# Side-chain requirements of a minibinder for an OmpR/PhoB-type domain

The starting design is a helical minibinder of 63 residues that rests its first and third helices against an OmpR/PhoB-type domain-containing protein. All structures and binding effects described here are computed, and none has been measured.

Target sequence: MAVVMDETTTSLVFARWTLHGDGRLTGVEADIQLAPKEGHVLRLLLASGGALMTKDRLLELAWPRGEVADESLTRCIYSLRKHLRADKGFIKTIYGKGYRFTCPVRTGDQPRAVAHVCAVCGQASNVQS

Starting design: SNMTVQDAKELFERALDDGASIATLRAVVREIERRARRQGSAANRRLARRIRVFVRFVRREFQ

Predicted structure:
């Protein structure tokens, strides 16, 4: 499978924000290049469908058996919340457990990406199966 | 009893959710350190040290 742009090539759209496959986070008045782990953590949260993402699960997926302190995830969450500013509440802490993403998420457009989220209903079925 | 490691993490996370100032984050670390000494909790002391490193990161990156 040739790389299209990134390991996770689908853009994800939530409210006024788009997370692109290359880790760029854009909004109406924002254009931010996320650090690789910041982008990966946000993508995991966006892809969770609003489910609780435990700290252990996030660490395992974003730092697979790597040398990571718990602080690496905390730094990512802190930075992501700063980037989201007024929308920082989209990342909700479930104390003692992890994080939940509270805003509906859909797949979106991206250059040379596979498929796009349905602009009308926000379904991502045309991407997966 | 007193502050568990989980309680200490929640105290810190609440401050983070509010976009706490460096001063507030430092106050949280000092409280966790104080309780760790009182309880003899190596886990809370280690957590406080990690949080202090995080506060340095915030100061450097976001002042």
């Amino acid at each position: 499978m040739a790389v299209v742009m990134d390991e996770t090539t689908t853009s994800l759209v939530f409210a006024r924000w788009t997370l692109h496959g290359d880790g760029r986070l854009t909004g109406v008045e924002a254009d931010i290049q996320l650090a690789p782990k910041e982008g990966h953590v946000l993508r995991l949260l966006l892809a969770s469908g609003g489910a609780l993402m435990t700290k252990d699960r996030l660490l395992e997926l974003a730092w697979p058996r790597g040398e990571v302190a718990d602080e690496s995830l905390t730094r990512c969450i802190y930075s992501l919340r700063k980037h989201l500013r007024a929308d920082k509440g989209f990342i909700k802490t479930i104390y003692g457990k992890g994080y939940r993403f509270t805003c509906p998420v859909r797949t979106g457009d991206q250059p040379r990406a596979v498929a796009h989220v349905c602009a009308v209903c926000g379904q991502a079925s045309n991407v997966q199966s | 009893s007193n502050m568990t490691v989980q309680d200490a993490k929640e105290l810190f996370e609440r401050a983070l959710d509010d976009g706490a100032s460096i001063a507030t984050l430092r106050a949280v670390v000092r409280e966790i350190e104080r309780r760790a000494r009182r309880q003899g909790s190596a886990a809370n002391r280690r957590l406080a040290r990690r949080i202090r490193v995080f506060v340095r990161f915030v100061r450097r990156e976001f002042q």

On binder helix 1, E10, E13 and R14 gather around target Y95, a loop residue, while L16 lies against target Y78. Binder E13 forms a salt bridge with target K55 and touches target T93. Binder D17 pairs with target R81 and hydrogen-bonds to target T93 and Y95.

Binder helix 3 follows a helical stretch of the target. Its R50 meets target E71, F54 covers target T74, R75 and Y78, and F57 leans on target R75. Farther along, binder V58 and F62 contact target Y78, with F62 also reaching target K82.

Every mutation is in the binder. Each mutant is made from and compared with the incumbent, the best design up to that point, and its mutations are carried forward only if it takes the incumbent's place.

## The middle of helix 3

F57A is predicted to be harmful. Alanine removes the ring that lies against target R75, and the mutant cannot be placed reliably on the target. An aromatic face can stack on arginine's flat guanidinium group or cover its aliphatic stem, and a methyl group is probably too small for either role.

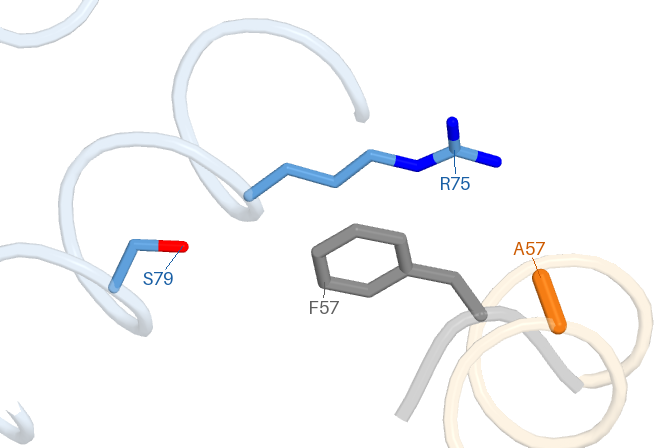
F57A laid onto the incumbent's pose near target R75 and S79, with the old side chain gray, the new one orange and target residues blue. Here and below, any dashes link polar atoms that lie close in one sampled model; a bond that most other predictions lack is treated as absent in the text.

F54L is predicted to be helpful, and this mutant becomes the incumbent. Leucine keeps the contacts with target T74 and R75 but gives up target Y78, while binder E10 and E13 stop packing against target Y95. Lost contacts alone do not explain a gain, although a smaller hydrophobic side chain may let helix 3 settle more comfortably.

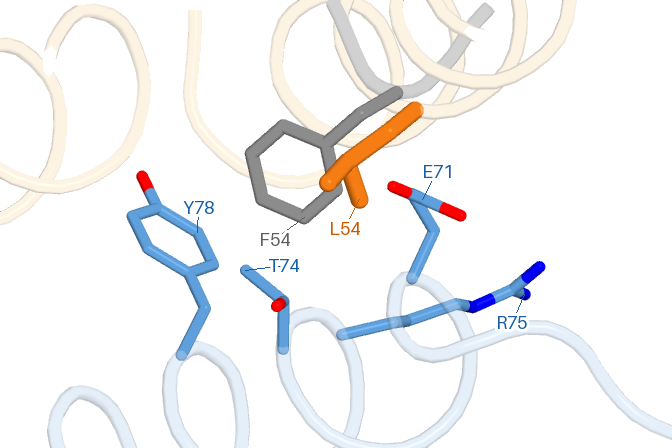
F54L beside target E71, T74, R75 and Y78.

## The target's Y95 loop and helical face

The pair R14Q/L47M is predicted to be very harmful. In the incumbent, binder R14 rests on target Y95 and binder L47 only grazes target E71; the mutant has no dependable binding mode. Glutamine is shorter than arginine and uncharged, so it may cover the tyrosine ring less well, but its effect cannot be separated from that of methionine.

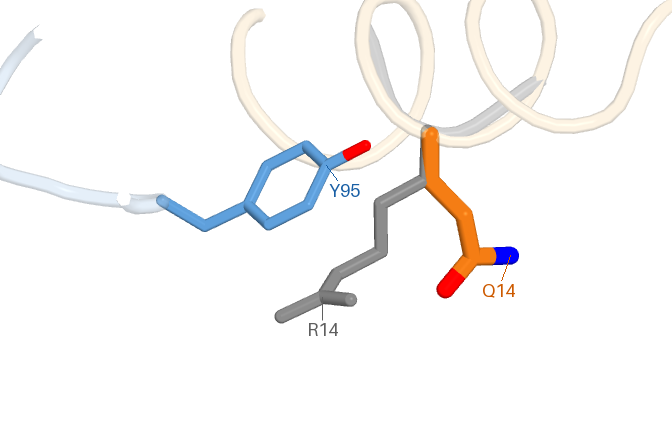
R14Q superimposed on the incumbent's pose, with target Y95.

E10Y/I51K is predicted to be strongly harmful, leaving the binder's placement uncertain. A bulky ring replaces the glutamate that hydrogen-bonds to the backbone of target G96 in the incumbent. Binder I51 makes only marginal contact with target E71, so a charge there might act mainly by disturbing the binder's own packing. Either mutation could be responsible.

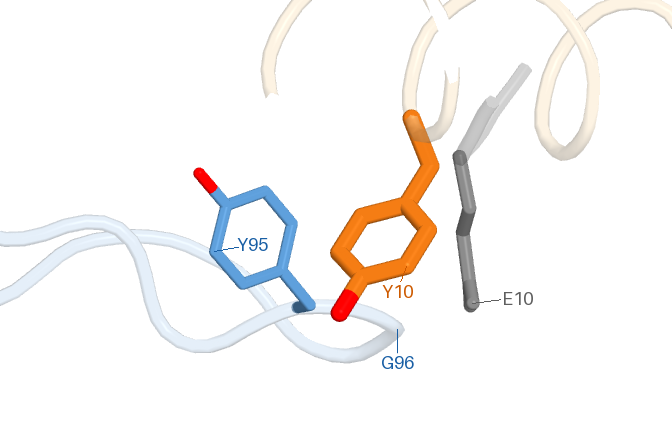
E10Y laid onto the incumbent's pose near target Y95 and G96.

Together, R50N/F57Q are predicted to be very harmful. The incumbent's R50 lies against target A69 and E71 and forms a salt bridge with the latter, while its F57 covers target R75. Neutral amides supply neither the charge nor the aromatic surface, which may be why no convincing complex emerges.

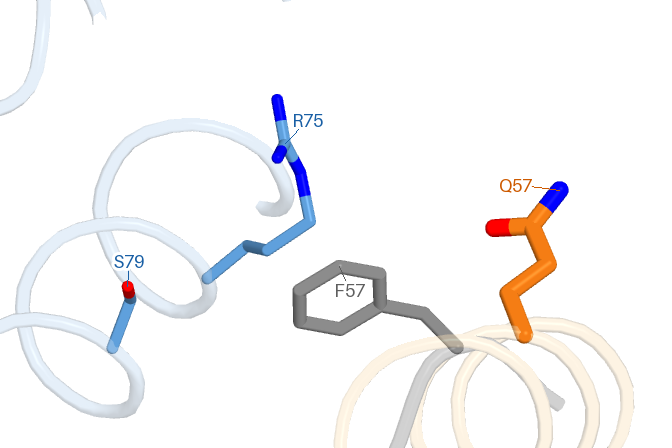
F57Q beside target R75 and S79.

E13K/F62W is also predicted to be severely harmful, with no trustworthy pose. Lysine puts a positive charge where binder E13 pairs with target K55, plausibly turning attraction into repulsion. Tryptophan enlarges the ring that contacts target Y78 and K82, and its share of the loss is unknown.

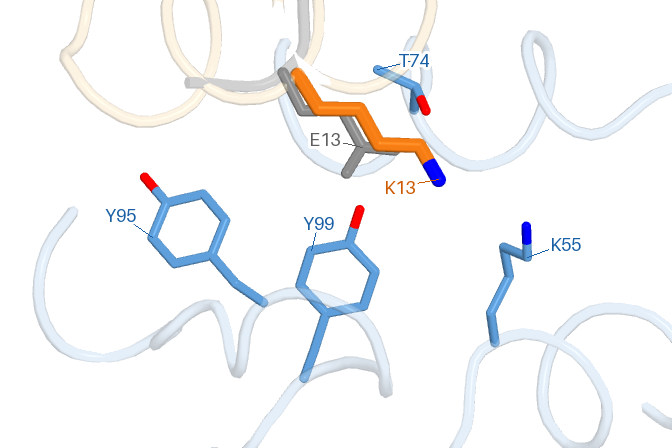
E13K among target K55, T74, Y95 and Y99.

On its own, E10M is predicted to be very harmful. Methionine has roughly the reach of glutamate but is a poor partner for the hydrogen bond to the backbone of target G96, and the mutant finds no settled orientation. This loop appears to need polar chemistry from binder position 10, for which length is no substitute.

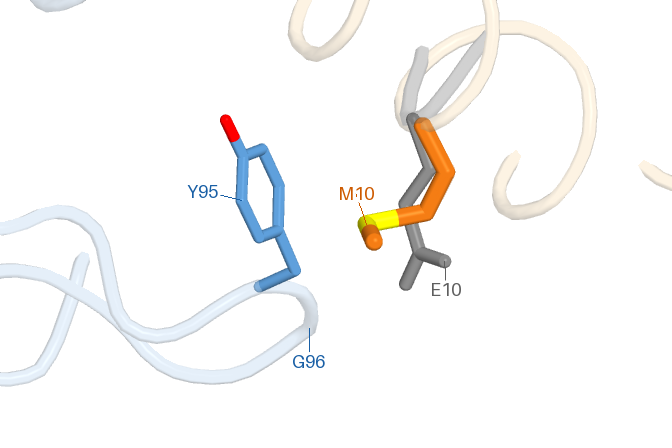
E10M overlaid on the incumbent's pose, with target Y95 and G96.

L47R is predicted to be harmful. An arginine near target E71 might seem to offer a salt bridge, yet the complex becomes ill-defined. The original leucine hardly reaches that glutamate, so the interface contacts do not explain the result; leucine may instead support the binder's fold.

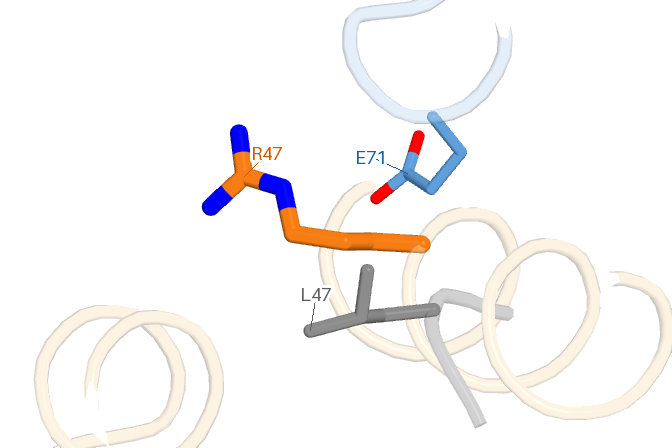
L47R near target E71.

The combination V53P/V58L is predicted to be strongly harmful and yields no reliable docking. Binder V53 has no persistent contact with the target, but proline lacks a backbone amide hydrogen and could bend helix 3. Leucine also changes the shape that binder V58 presents to target Y78, so the proline cannot be assigned the whole effect.

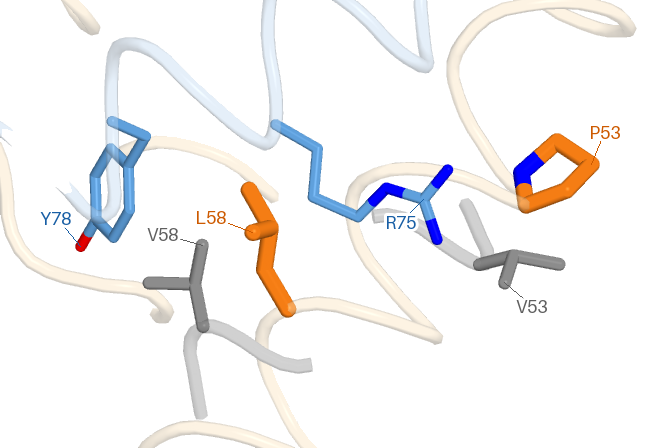
V58L and V53P, with target R75 and Y78.

E13Q is predicted to be very harmful. Glutamine preserves the size of glutamate and can still form hydrogen bonds, but it cannot make the salt bridge with target K55, and the pose becomes uncertain. This single mutation suggests that the negative charge itself matters, in agreement with the mutant containing E13K.

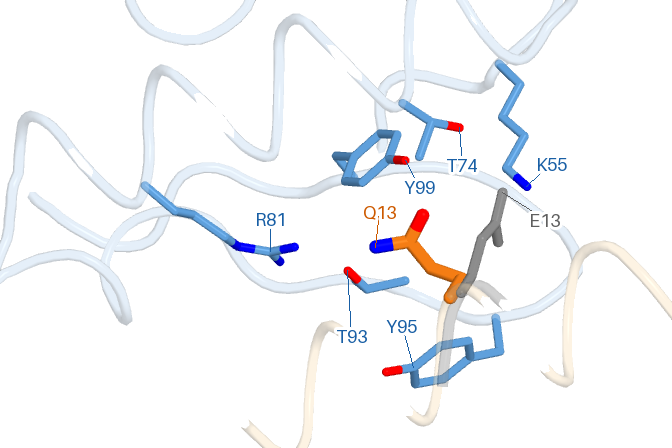
E13Q laid onto the incumbent's pose among target K55, T74, R81, T93, Y95 and Y99.

R14V is predicted to be severely harmful. The long arginine lying against target Y95 gives way to a short, branched side chain, and no clear binding mode remains. Valine probably cannot reach across the ring, and it is also less favorable in a helix.

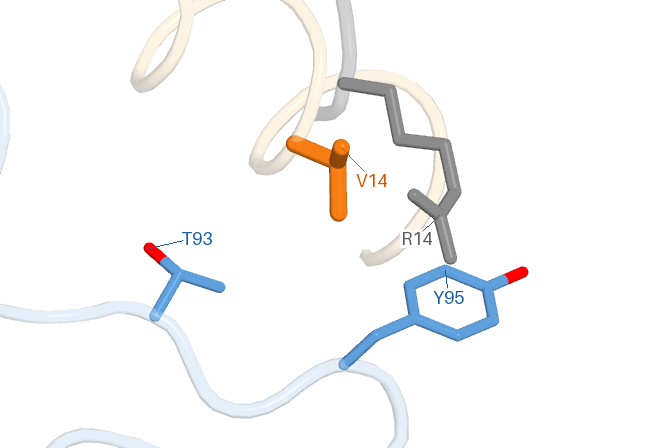
R14V beside target T93 and Y95.

L47S is predicted to be very harmful, again without a dependable pose. Losing a glancing contact with target E71 seems too little to account for this. If binder L47 helps hold the helices in shape, small polar serine would replace it poorly, whereas the long stem of arginine might retain some packing, consistent with the milder loss from L47R.

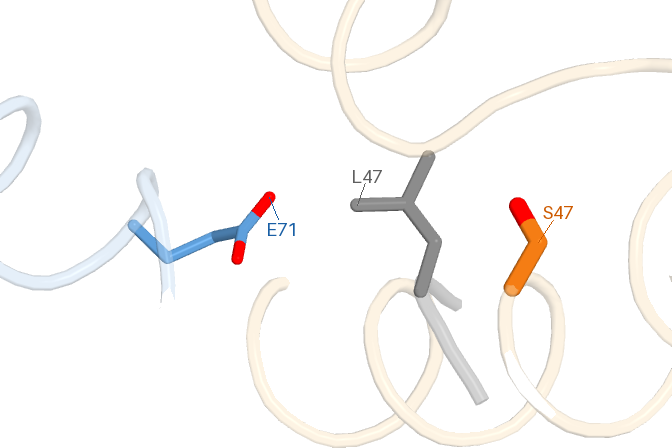
L47S superimposed on the incumbent's pose near target E71.

L47N/F57E is predicted to be strongly harmful. Asparagine replaces the leucine bordering target E71, and glutamate replaces the ring against target R75. Although glutamate could in principle pair with that arginine, the binder has no reliable placement. Both positions have suffered from single mutations, so both may contribute here.

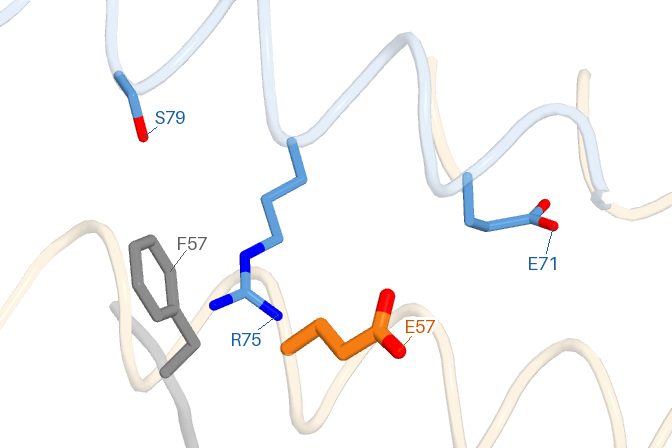
F57E laid onto the incumbent's pose, with target E71, R75 and S79.

## Around target Y78

F57W/F62N is predicted to be very helpful, and both mutations join F54L in the new incumbent. Binder W57 keeps the contact with target R75 and extends to target Y78. Binder N62 trades phenylalanine's packing against target Y78 and K82 for a hydrogen bond to that tyrosine, and binder E61 gains a backbone hydrogen bond to target K82. The larger indole may take over coverage of the tyrosine while the helix end makes polar contacts, but neither mutation is tested alone.

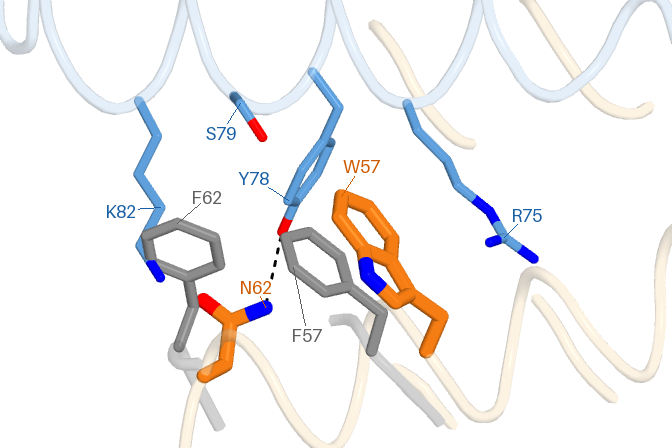
F57W and F62N against target R75, Y78, S79 and K82.

L16M/E61S is predicted to be very harmful. Methionine still touches target Y78, serine retains the backbone hydrogen bond to target K82, and binder D17 even adds packing against target T93. The contacts therefore leave the loss unexplained. The greater flexibility of methionine and the removal of a negative charge near the target lysine are both possible causes.

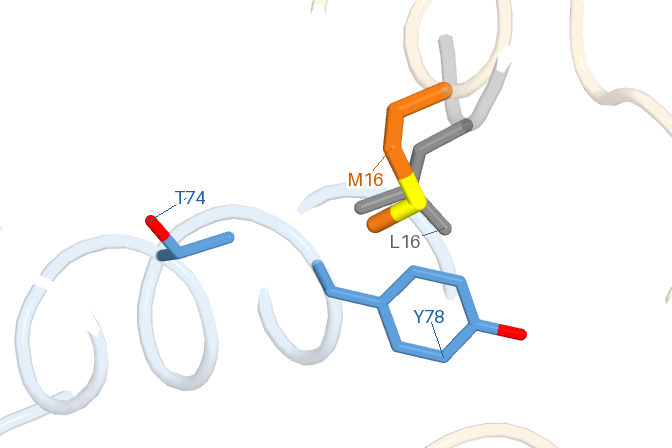
L16M beside target T74 and Y78.

## The acidic positions of helix 1

E10D/N44L is predicted to be helpful, and the incumbent takes on both mutations. At this stage binder E10 rests against target Y95; aspartate keeps that contact and adds a hydrogen bond to the backbone of target G96. The shorter acid may present its carboxylate better to the loop, while preserving the charge that methionine and tyrosine lack. Binder position 44 makes no lasting target contact before or after, but leucine could contribute by stabilizing helix 3.

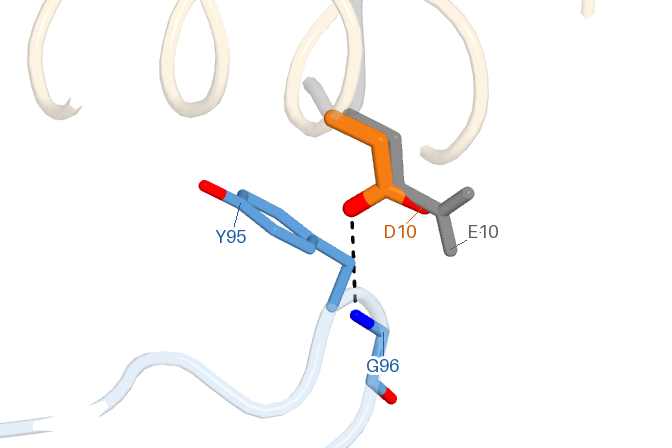
E10D beside target Y95 and G96.

L16A/D17E is predicted to be severely harmful, and the complex loses its defined pose. Alanine removes most of the side chain that meets target Y78. Glutamate keeps the charge of binder D17, but its extra methylene could misalign the salt bridge to target R81 and the hydrogen bonds to target T93 and Y95. The two effects cannot be separated.

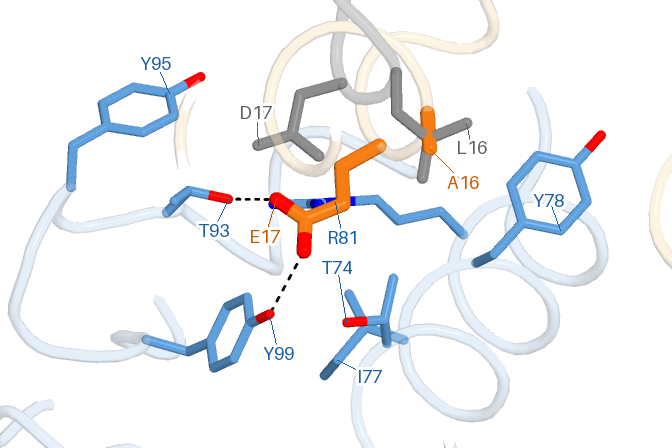
D17E and L16A among target T74, I77, Y78, R81, T93, Y95 and Y99.

## The interface as a whole

The best design of the series is E10D/N44L/F54L/F57W/F62N. It ranks far above the starting design in predicted binding, and its interface is modelled with confidence.

Final design: SNMTVQDAKDLFERALDDGASIATLRAVVREIERRARRQGSAALRRLARRIRVLVRWVRRENQ

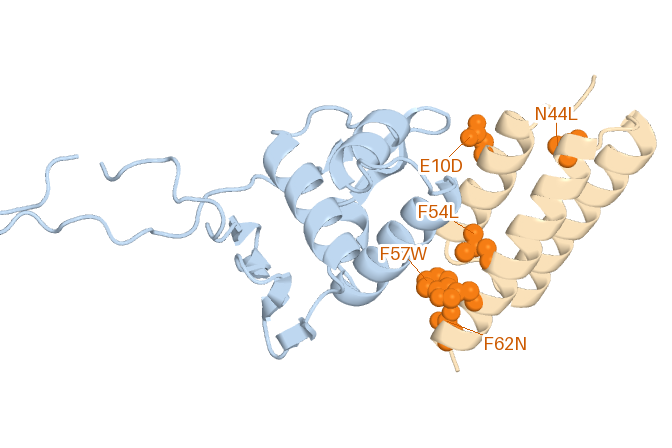
The final complex, with the target pale blue, the binder pale orange and side chains that differ from the start shown as orange spheres.

On binder helix 1, the predictions favor well-placed acids: D10 at the backbone of target G96, E13 opposite target K55, and D17 among target R81, T93 and Y95. The case for charge is clearest at position 13. Alongside the acids, the favored design keeps the long R14 on target Y95, the hydrophobic L16 on target Y78, and K9 in a salt bridge with target D70.

On binder helix 3, they favor a hydrophobic center with polar flanks. Leucine at 54 fits target T74 and R75, a large aromatic at 57 spans target R75 and Y78, and V58 adds to the packing on that tyrosine. On one flank binder R50 pairs with target E71, and on the other binder E61 and N62 hydrogen-bond to target K82 and Y78, respectively. Support for D10 with L44, and for W57 with N62, applies to each pair as a unit.

The predictions argue against removing the acid at binder position 10 or 13, shortening R14, stripping the ring from position 57, or making L47 polar despite its marginal contact. On the less direct evidence of paired mutations, they also disfavor proline within helix 3 and changes to binder L16, D17 or R50.